# Designing a nanobody against NADH dehydrogenase [ubiquinone] 1 alpha subcomplex assembly factor 3

Target, from Pleomorphomonadaceae: MKLFGPRGRPLERREQHLPEQVPVDAYGNGGFRFGGMSHRGSILILPSGVHGWAAVTPADITADSLALVLDEAAGLDMLLVGTGNDLVPLKRDAADSLREHGVKHEAMSTGAAVRLFNVMLGERRRFAAALLAVD

Starting nanobody (both chains are numbered sequentially): QVQLQESGGGLVQAGGSLRLSCAASGRTFNISSMGWFRQAPGKEREFVAAIRFSSGRLNYADSVKGRFTISRDNAKNTVYLQMNSLKPEDTAVYYCAAIERDPFGRARVYWGQGTQVTVSS

Structure prediction before any mutation:
Amino acid sequence: MKLFGPRGRPLERREQHLPEQVPVDAYGNGGFRFGGMSHRGSILILPSGVHGWAAVTPADITADSLALVLDEAAGLDMLLVGTGNDLVPLKRDAADSLREHGVKHEAMSTGAAVRLFNVMLGERRRFAAALLAVD
Amino acid sequence: QVQLQESGGGLVQAGGSLRLSCAASGRTFNISSMGWFRQAPGKEREFVAAIRFSSGRLNYADSVKGRFTISRDNAKNTVYLQMNSLKPEDTAVYYCAAIERDPFGRARVYWGQGTQVTVSS
Repeated sequence: MKLFGPRGRPLERREQHLPEQVPVDAYGNGGFRFGGMSHRGSILILPSGVHGWAAVTPADITADSLALVLDEAAGLDMLLVGTGNDLVPLKRDAADSLREHGVKHEAMSTGAAVRLFNVMLGERRRFAAALLAVD
Repeated sequence: QVQLQESGGGLVQAGGSLRLSCAASGRTFNISSMGWFRQAPGKEREFVAAIRFSSGRLNYADSVKGRFTISRDNAKNTVYLQMNSLKPEDTAVYYCAAIERDPFGRARVYWGQGTQVTVSS
């Protein structure tokens, strides 16, 4: 089945990098390193694994760009959101969509989100991360 | 430490089939997933297929769905990739990976050395 965006264009299925959540080993220069792999651009770390993410700026963080997170919401209590160099609160539509699916969120800088994600991964909690890339 | 040994790569004509094998050895009791990745010349390594051991859940890249099948020997930490209907664009070095998850939930990824698959037209 093919997913479509607001203008009838097919939504890009984000490439999956790893089939499980793993620690983020490095970030910067517009990308992330994890598990011996790297990705240029933003990433989603979901119960299903690590995926590329098309969002570039905080304004791109919407209910639509979080669709993969919402698809996996049944397995989640919390979404950590790395909003770039600085904390930017989520837009209301994104925050409302997460709440409606039972997912709490915390926005913070990408660096803080990476650090917290790695700590929480060690605690085996039901969580995900949506991380905007930074330079 | 986990060590991965891959086998089964080679040269095959388009439309043909190959079966890759990957055996994990060492401290294997904490392996939670195994899978296959590939890297074509000039491209980044990409996901192909994986199996999560606890659930048996299978995942495939869209480009290989319906043509490739990942499977596991139930008694062993060995996974297979059956590759059918091969195309020239499937040409790549194929890597086995294993994800170890320790008792505290922390994950580490181990990689095999890779095996070359070449699909000629």

Every structure, gain, loss and tie below is computed rather than measured.

## 1. R52K+I99L

The binder's Arg52 (CDR2) hydrogen-bonds to the backbone of target Pro19 and Pro47, while its Ile99 (CDR3) rests against target Pro19 and Glu20. R52K+I99L appears to impair predicted binding severely, leaving no reliable pose. Lysine may not reproduce arginine's branched hydrogen bonding, or leucine may fit poorly.

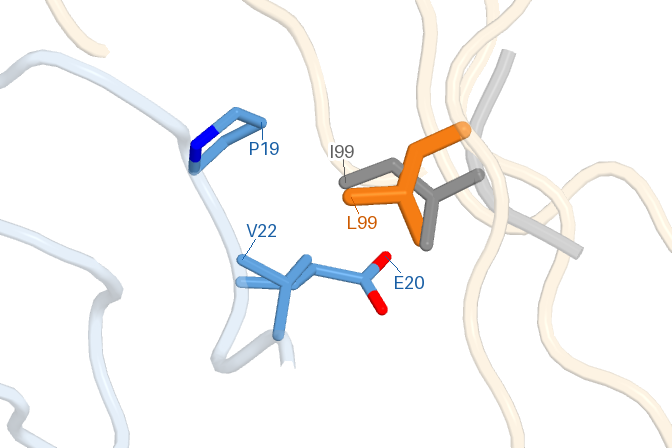
I99L by target Pro19, Glu20 and Val22, with old side chains gray, new ones orange and target residues blue in all close-ups. Only one of the repeated predictions is pictured each time, with dashes for its possible hydrogen bonds; a bond that most other predictions lack is treated as absent in the text.

## 2. I99H+G105F

This mutant changes Ile99 again, along with CDR3's Gly105, which grazes target Leu121 and Gly122. The thing to know about I99H+G105F is that it greatly weakens the modelled interaction. No dependable complex emerges. Polar histidine may suit target Pro19 poorly, and phenylalanine may crowd the CDR3 loop.

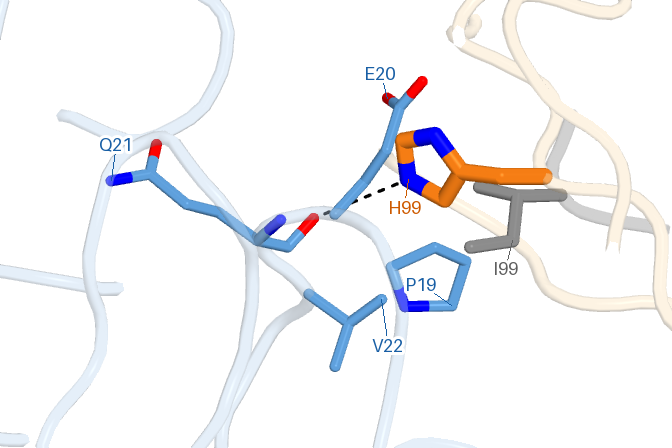
I99H by target Pro19, Glu20, Gln21 and Val22.

## 3. I99L+F104L

Leucine replaces both Ile99 and CDR3's Phe104, which brushes target Leu121 and Gly122. When you put I99L+F104L into the binder, predicted affinity falls sharply and the pose becomes uncertain. Since I99L recurs from mutant 1, isoleucine's shape may matter beyond its hydrophobicity.

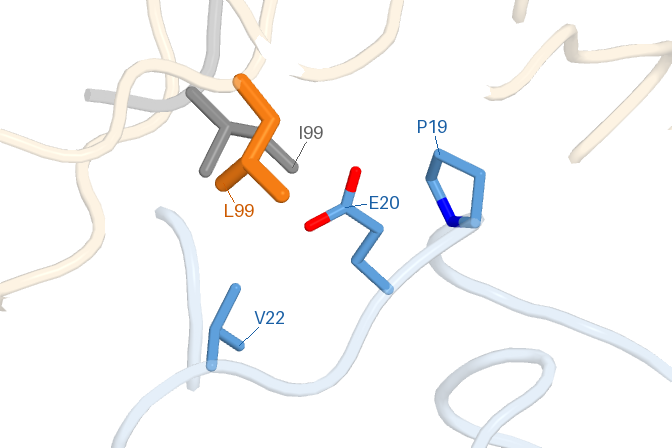
I99L by target Pro19, Glu20 and Val22.

## 4. F104V+V109Q

Here Phe104 changes alongside Val109, a CDR3 residue lying against target Gly35. With F104V+V109Q, the binder is expected to grip much worse, and it cannot be placed reliably. Glutamine may be too long and polar for that close contact, though F104V could contribute.

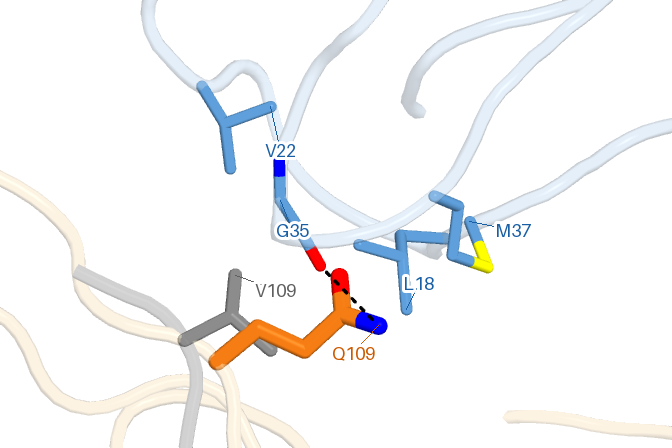
V109Q by target Leu18, Val22, Gly35 and Met37.

## 5. R52A+F104Y

These edits replace Arg52, the donor to the target backbone, and the peripheral Phe104. The resulting mutant is a looser predicted binder than the running best, still the starting design. Ala52 makes no lasting contact, while Tyr104 skims target Leu121 and Gly122 as before. The lost hydrogen bonds are the likelier cause.

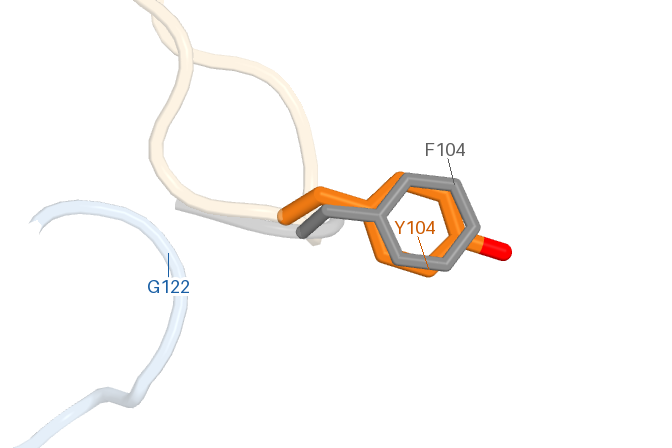
F104Y by target Gly122.

## 6. D102N+P103E+A107P

In CDR3, Asp102 and Pro103 have no stable contacts, and Ala107 touches target Val22. D102N+P103E+A107P appears to improve predicted binding, so it becomes the running best.

Asn102 and Glu103 stay uninvolved, while Pro107 meets target Val22 and Leu121. Binder Arg45 gains contact with target Met37, and Arg106 hydrogen-bonds to target Asn118's backbone. Binder Phe37 loses target His17, and Arg101 loses its bond to target Gln21's backbone. Proline plausibly stiffens the loop and covers more hydrophobic surface, but its effect is not isolated.

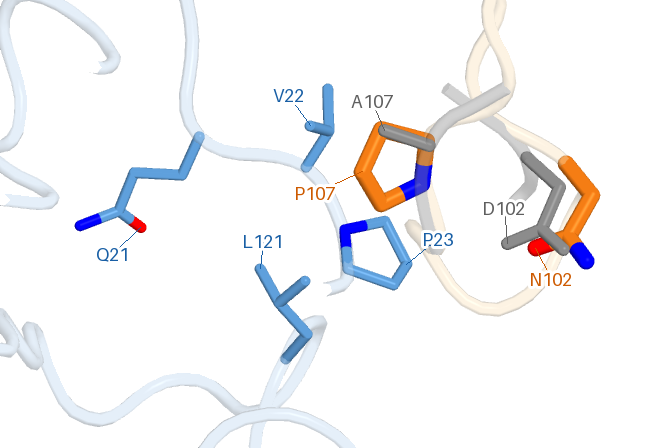
A107P and D102N by target Gln21, Val22, Pro23 and Leu121.

## 7. F29S+S54I+F104Y

Neither Phe29 (CDR1) nor Ser54 (CDR2) steadily touches the target, and Phe104 grazes target Gly122. The thing to know about this trio is that it weakens the computed interaction. None of the new residues holds a contact. Binder Arg101 regains target Gln21's backbone, while Asn59 leaves target Gln16. These shifts offer no clear explanation.

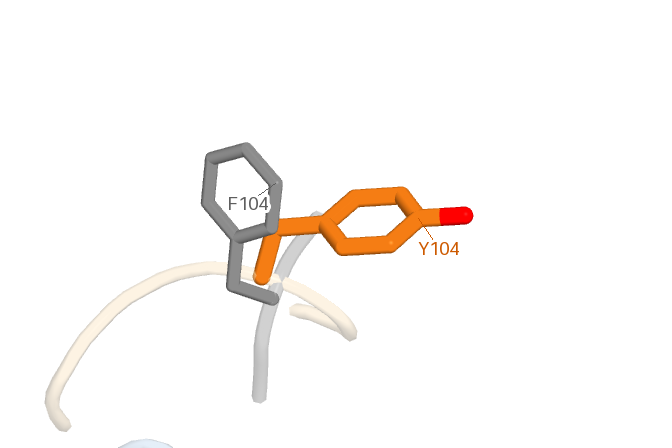
F104Y, with no target residue close enough to draw.

## 8. F29S+S54I+R108K

The same two edits join one at CDR3's Arg108, also without steady contact. When you put these into the binder, predicted affinity falls. The new residues stay unengaged, although binder Arg101 bonds to target Gln21's backbone and Arg106 leans on target Asn118. The shared F29S+S54I pair is suspect, perhaps because it disturbs loop shape.

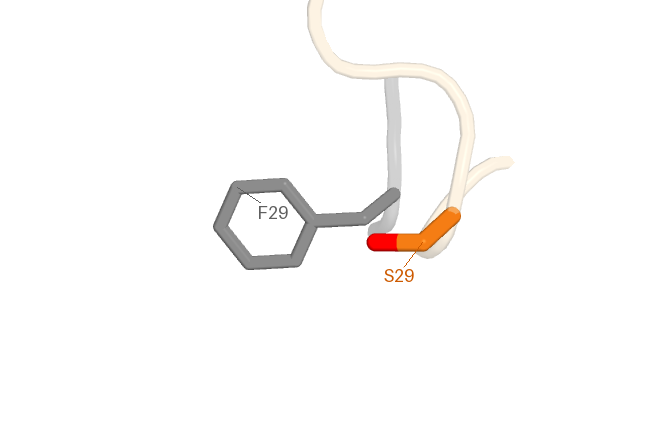
F29S, with no target residue close enough to draw.

## 9. S32G+R52G+R101Y

Target Glu20 takes a hydrogen bond from Ser32 (CDR1) and a salt bridge from Arg101 (CDR3), while Arg52 bonds to target Pro47's backbone. With S32G+R52G+R101Y, the modelled grip is far worse and no trustworthy pose remains. Stripping these polar anchors together probably costs too much.

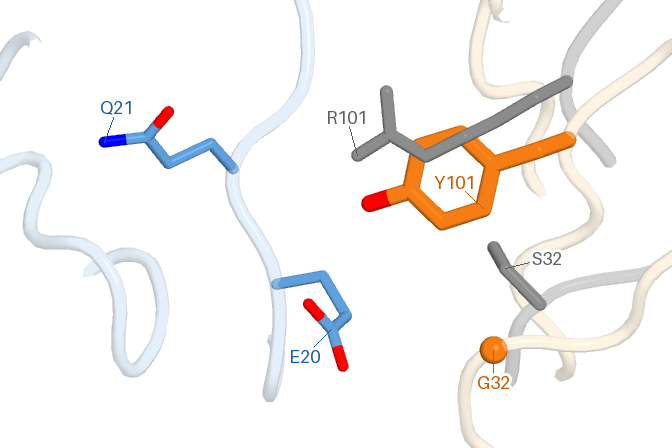
R101Y and S32G by target Glu20 and Gln21.

## 10. S54A+R57T+N102D

Binder Ser54 and Asn102 lack steady contacts, and Arg57 (CDR2) brushes target Ser48. This mutant is predicted to bind about as tightly as the running best, which stays. None of the replacements engages the target. Restoring Asp102 hints that D102N was not essential to mutant 6.

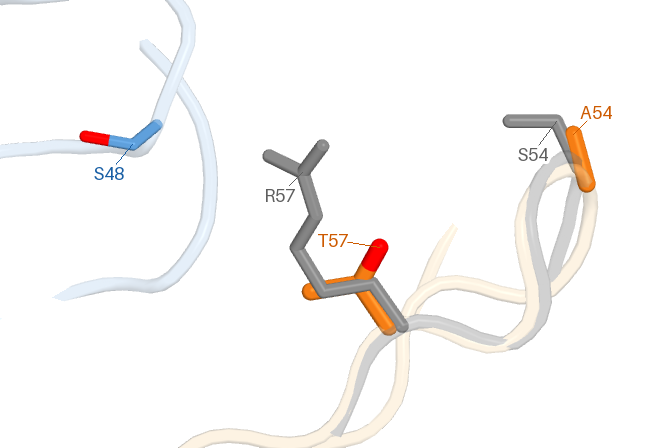
R57T and S54A by target Ser48.

## 11. R52Y+I99V+F104E

Arg52 bonds to target Pro47's backbone, Ile99 sits on target Pro19 and Glu20, and Phe104 skims target Gly122. R52Y+I99V+F104E appears to impair modelled binding badly, with no dependable placement. Tyrosine may miss arginine's hydrogen bond and valine may leave a gap, but neither is tested alone.

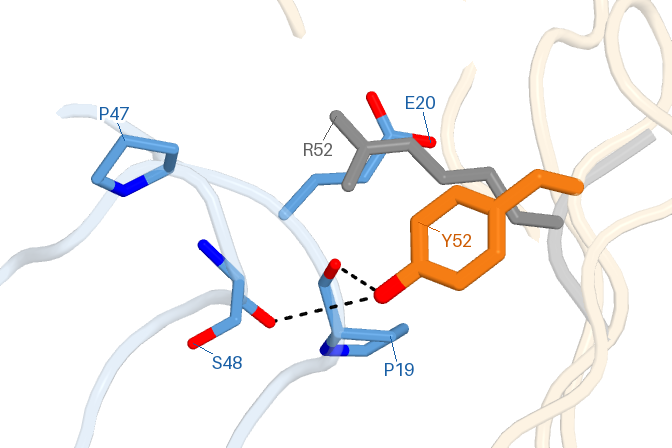
R52Y by target Pro19, Glu20, Pro47 and Ser48.

## 12. S33G+R106S+V109T

Ser33 (CDR1) nestles against target Glu20, bonding through both backbone and side chain. Binder Arg106 bonds to target Asn118's backbone, and Val109 touches target Gly35. The thing to know about these edits is that they drastically weaken the predicted interaction. The pose is unresolved, possibly because glycine lacks serine's hydroxyl and threonine makes a nonpolar contact polar.

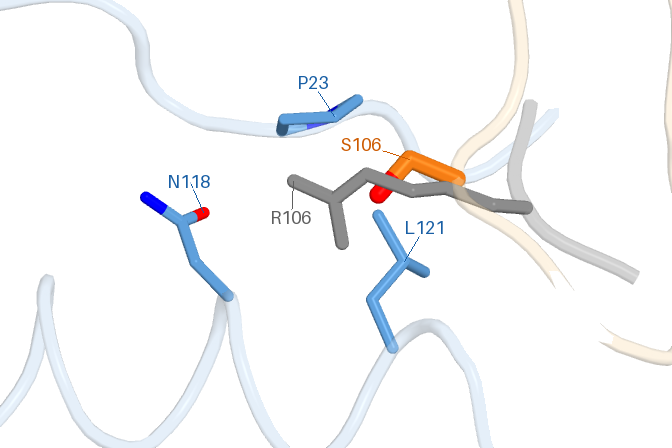
R106S by target Pro23, Asn118 and Leu121.

## 13. M34V+R57I+E100S

Met34 (CDR1) and Glu100 (CDR3) have no lasting contacts, and Arg57 grazes target Ser48. When you put M34V+R57I+E100S into the binder, computed affinity rises, and all are carried forward. None of the new side chains steadily touches the target, so contacts do not explain the gain.

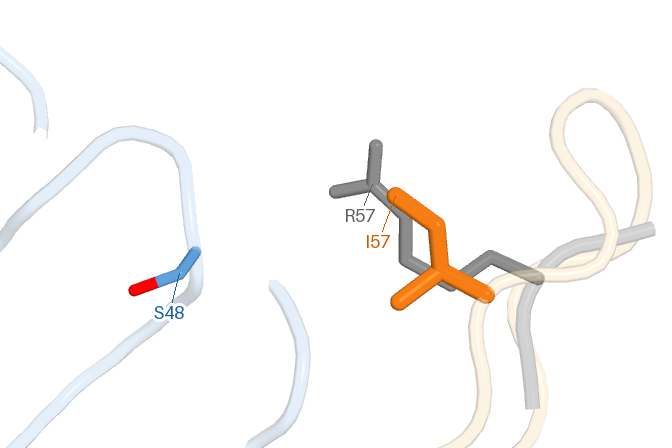
R57I by target Ser48.

## 14. S33F+A50M

Ser33 holds target Glu20, and Ala50 (CDR2) lies against target Pro19. With S33F+A50M, the binder is predicted to grip far worse, and its position is uncertain. Both edits add bulk where small residues probably let the target loop come close.

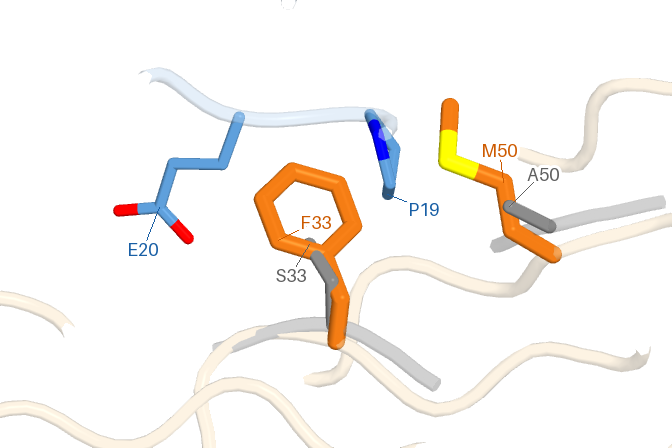
S33F and A50M by target Pro19 and Glu20.

## 15. S33K+N59H

Ser33, partner of target Glu20, changes together with Asn59 (CDR2), which brushes target Gln16. The result is a much looser predicted binder than the running best, without a credible pose. Lysine complements glutamate's charge, but this spot may require serine's short reach.

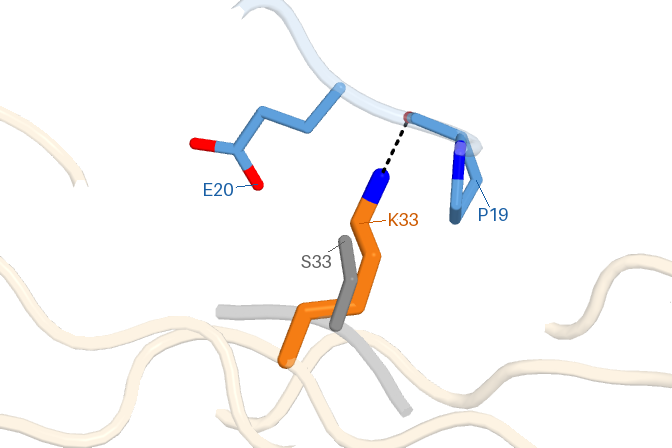
S33K by target Pro19 and Glu20.

## 16. A50M+N59T+R106Q

Ala50 contacts target Pro19, while Asn59 and Arg106 now just graze target Gln16 and Asn118, respectively. A50M+N59T+R106Q appears to impair predicted binding heavily.

Binder Met50, Thr59 and Phe47 all touch target Pro19, and Gln106 bonds to target Asn118's backbone. Binder Arg52 gains a salt bridge to target Glu20, and Ile99 reaches target Val22. However, Ser33 loses its backbone bond to target Glu20, Arg45 leaves target Met37, and Phe47 leaves target Gln16. Methionine may push the target loop out of position.

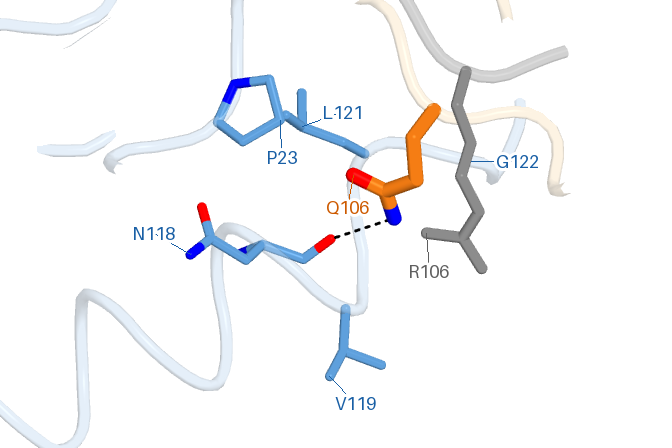
R106Q by target Pro23, Asn118, Val119, Leu121 and Gly122.

## 17. F104Y+R106T

Phe104 now has no steady contact, and Arg106 skims target Asn118. The thing to know about F104Y+R106T is that it strengthens the modelled interaction, making it the running best.

Tyr104 brushes target Gly122, Thr106 rests on target Pro23, and Val109 adds target Leu18. Binder Arg101 gives up its salt bridge with target Glu20 and lies against target Arg124, despite their like charges. Threonine's compact, partly nonpolar side chain may suit target Pro23, though the edits are not separated.

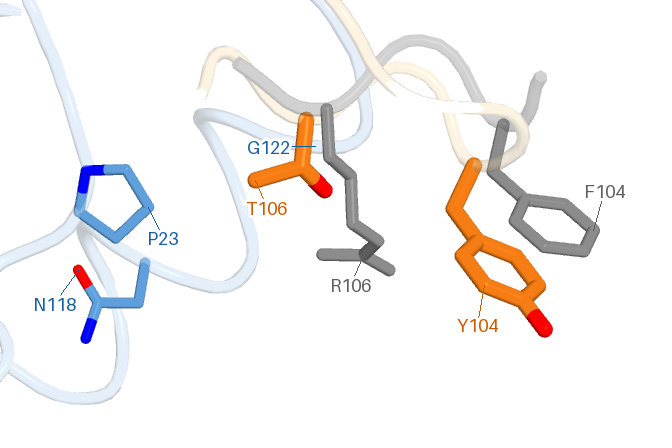
R106T and F104Y by target Pro23, Asn118 and Gly122.

## 18. S32F+G105E+P107V

Ser32 hydrogen-bonds to target Glu20, Gly105 grazes target Leu121 and Gly122, and Pro107 covers target Val22 and Leu121. When you put S32F+G105E+P107V into the binder, predicted affinity falls.

Phe32 touches target Glu20 without bonding, and Val107 adds target Pro23. Salt bridges link Glu105 to target Arg124 and Arg52 to target Glu20. Binder Phe47 reaches target Pro19, and Arg101 bonds to target Leu121's backbone. But Ser33's backbone bond goes, as do the links from Glu44 to target Ser38 and Arg45 to target Met37. As in mutant 16, the new contacts seem not to repay weaker anchoring.

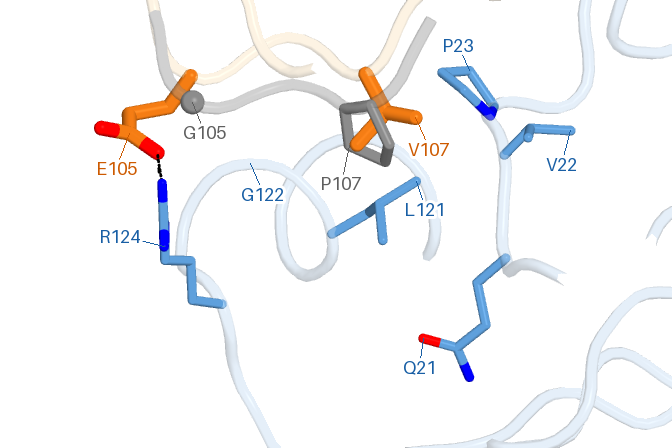
P107V and G105E by target Gln21, Val22, Pro23, Leu121, Gly122 and Arg124.

## What this target wants

The best design is mutant 17, carrying M34V+R57I+E100S+D102N+P103E+F104Y+R106T+A107P, and it is predicted to bind far better than the start.

Final sequence: QVQLQESGGGLVQAGGSLRLSCAASGRTFNISSVGWFRQAPGKEREFVAAIRFSSGILNYADSVKGRFTISRDNAKNTVYLQMNSLKPEDTAVYYCAAISRNEYGTPRVYWGQGTQVTVSS

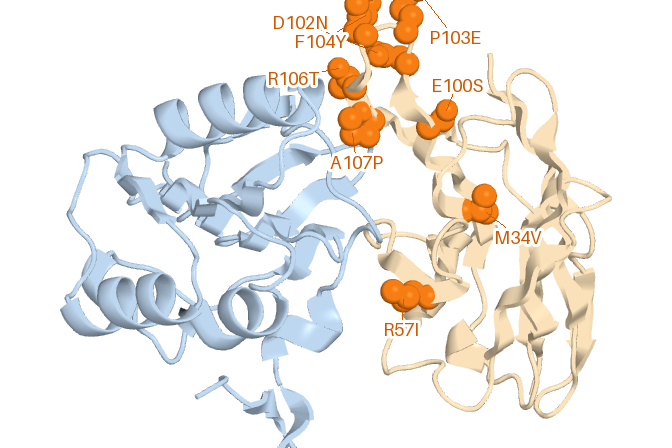
The final complex, with the target pale blue, the binder pale orange and changed side chains as orange spheres.

The predictions favor a close fit around the target's Pro19–Glu20 loop: small hydrogen-bonding serines at binder positions 32 and 33, little bulk at 50, arginine at 52 to reach the backbone, and isoleucine at 99.

They also favor keeping the binder's framework contacts, with Phe37, Arg45 and Trp111 around target Met37, Glu44 bonded to target Ser38, and Phe47 against target Gln16 and His17. In CDR3, compact Thr106, Pro107 and Val109 suit the largely nonpolar surface of target Leu18, Val22, Pro23, Gly35 and Leu121.

Edits always came in groups, so individual preferences remain inferences. Still, the predictions argue against enlarging positions 33 or 50, replacing Arg52 or Ile99, making 109 polar, or trading the serines' hydrogen bonds for new salt bridges.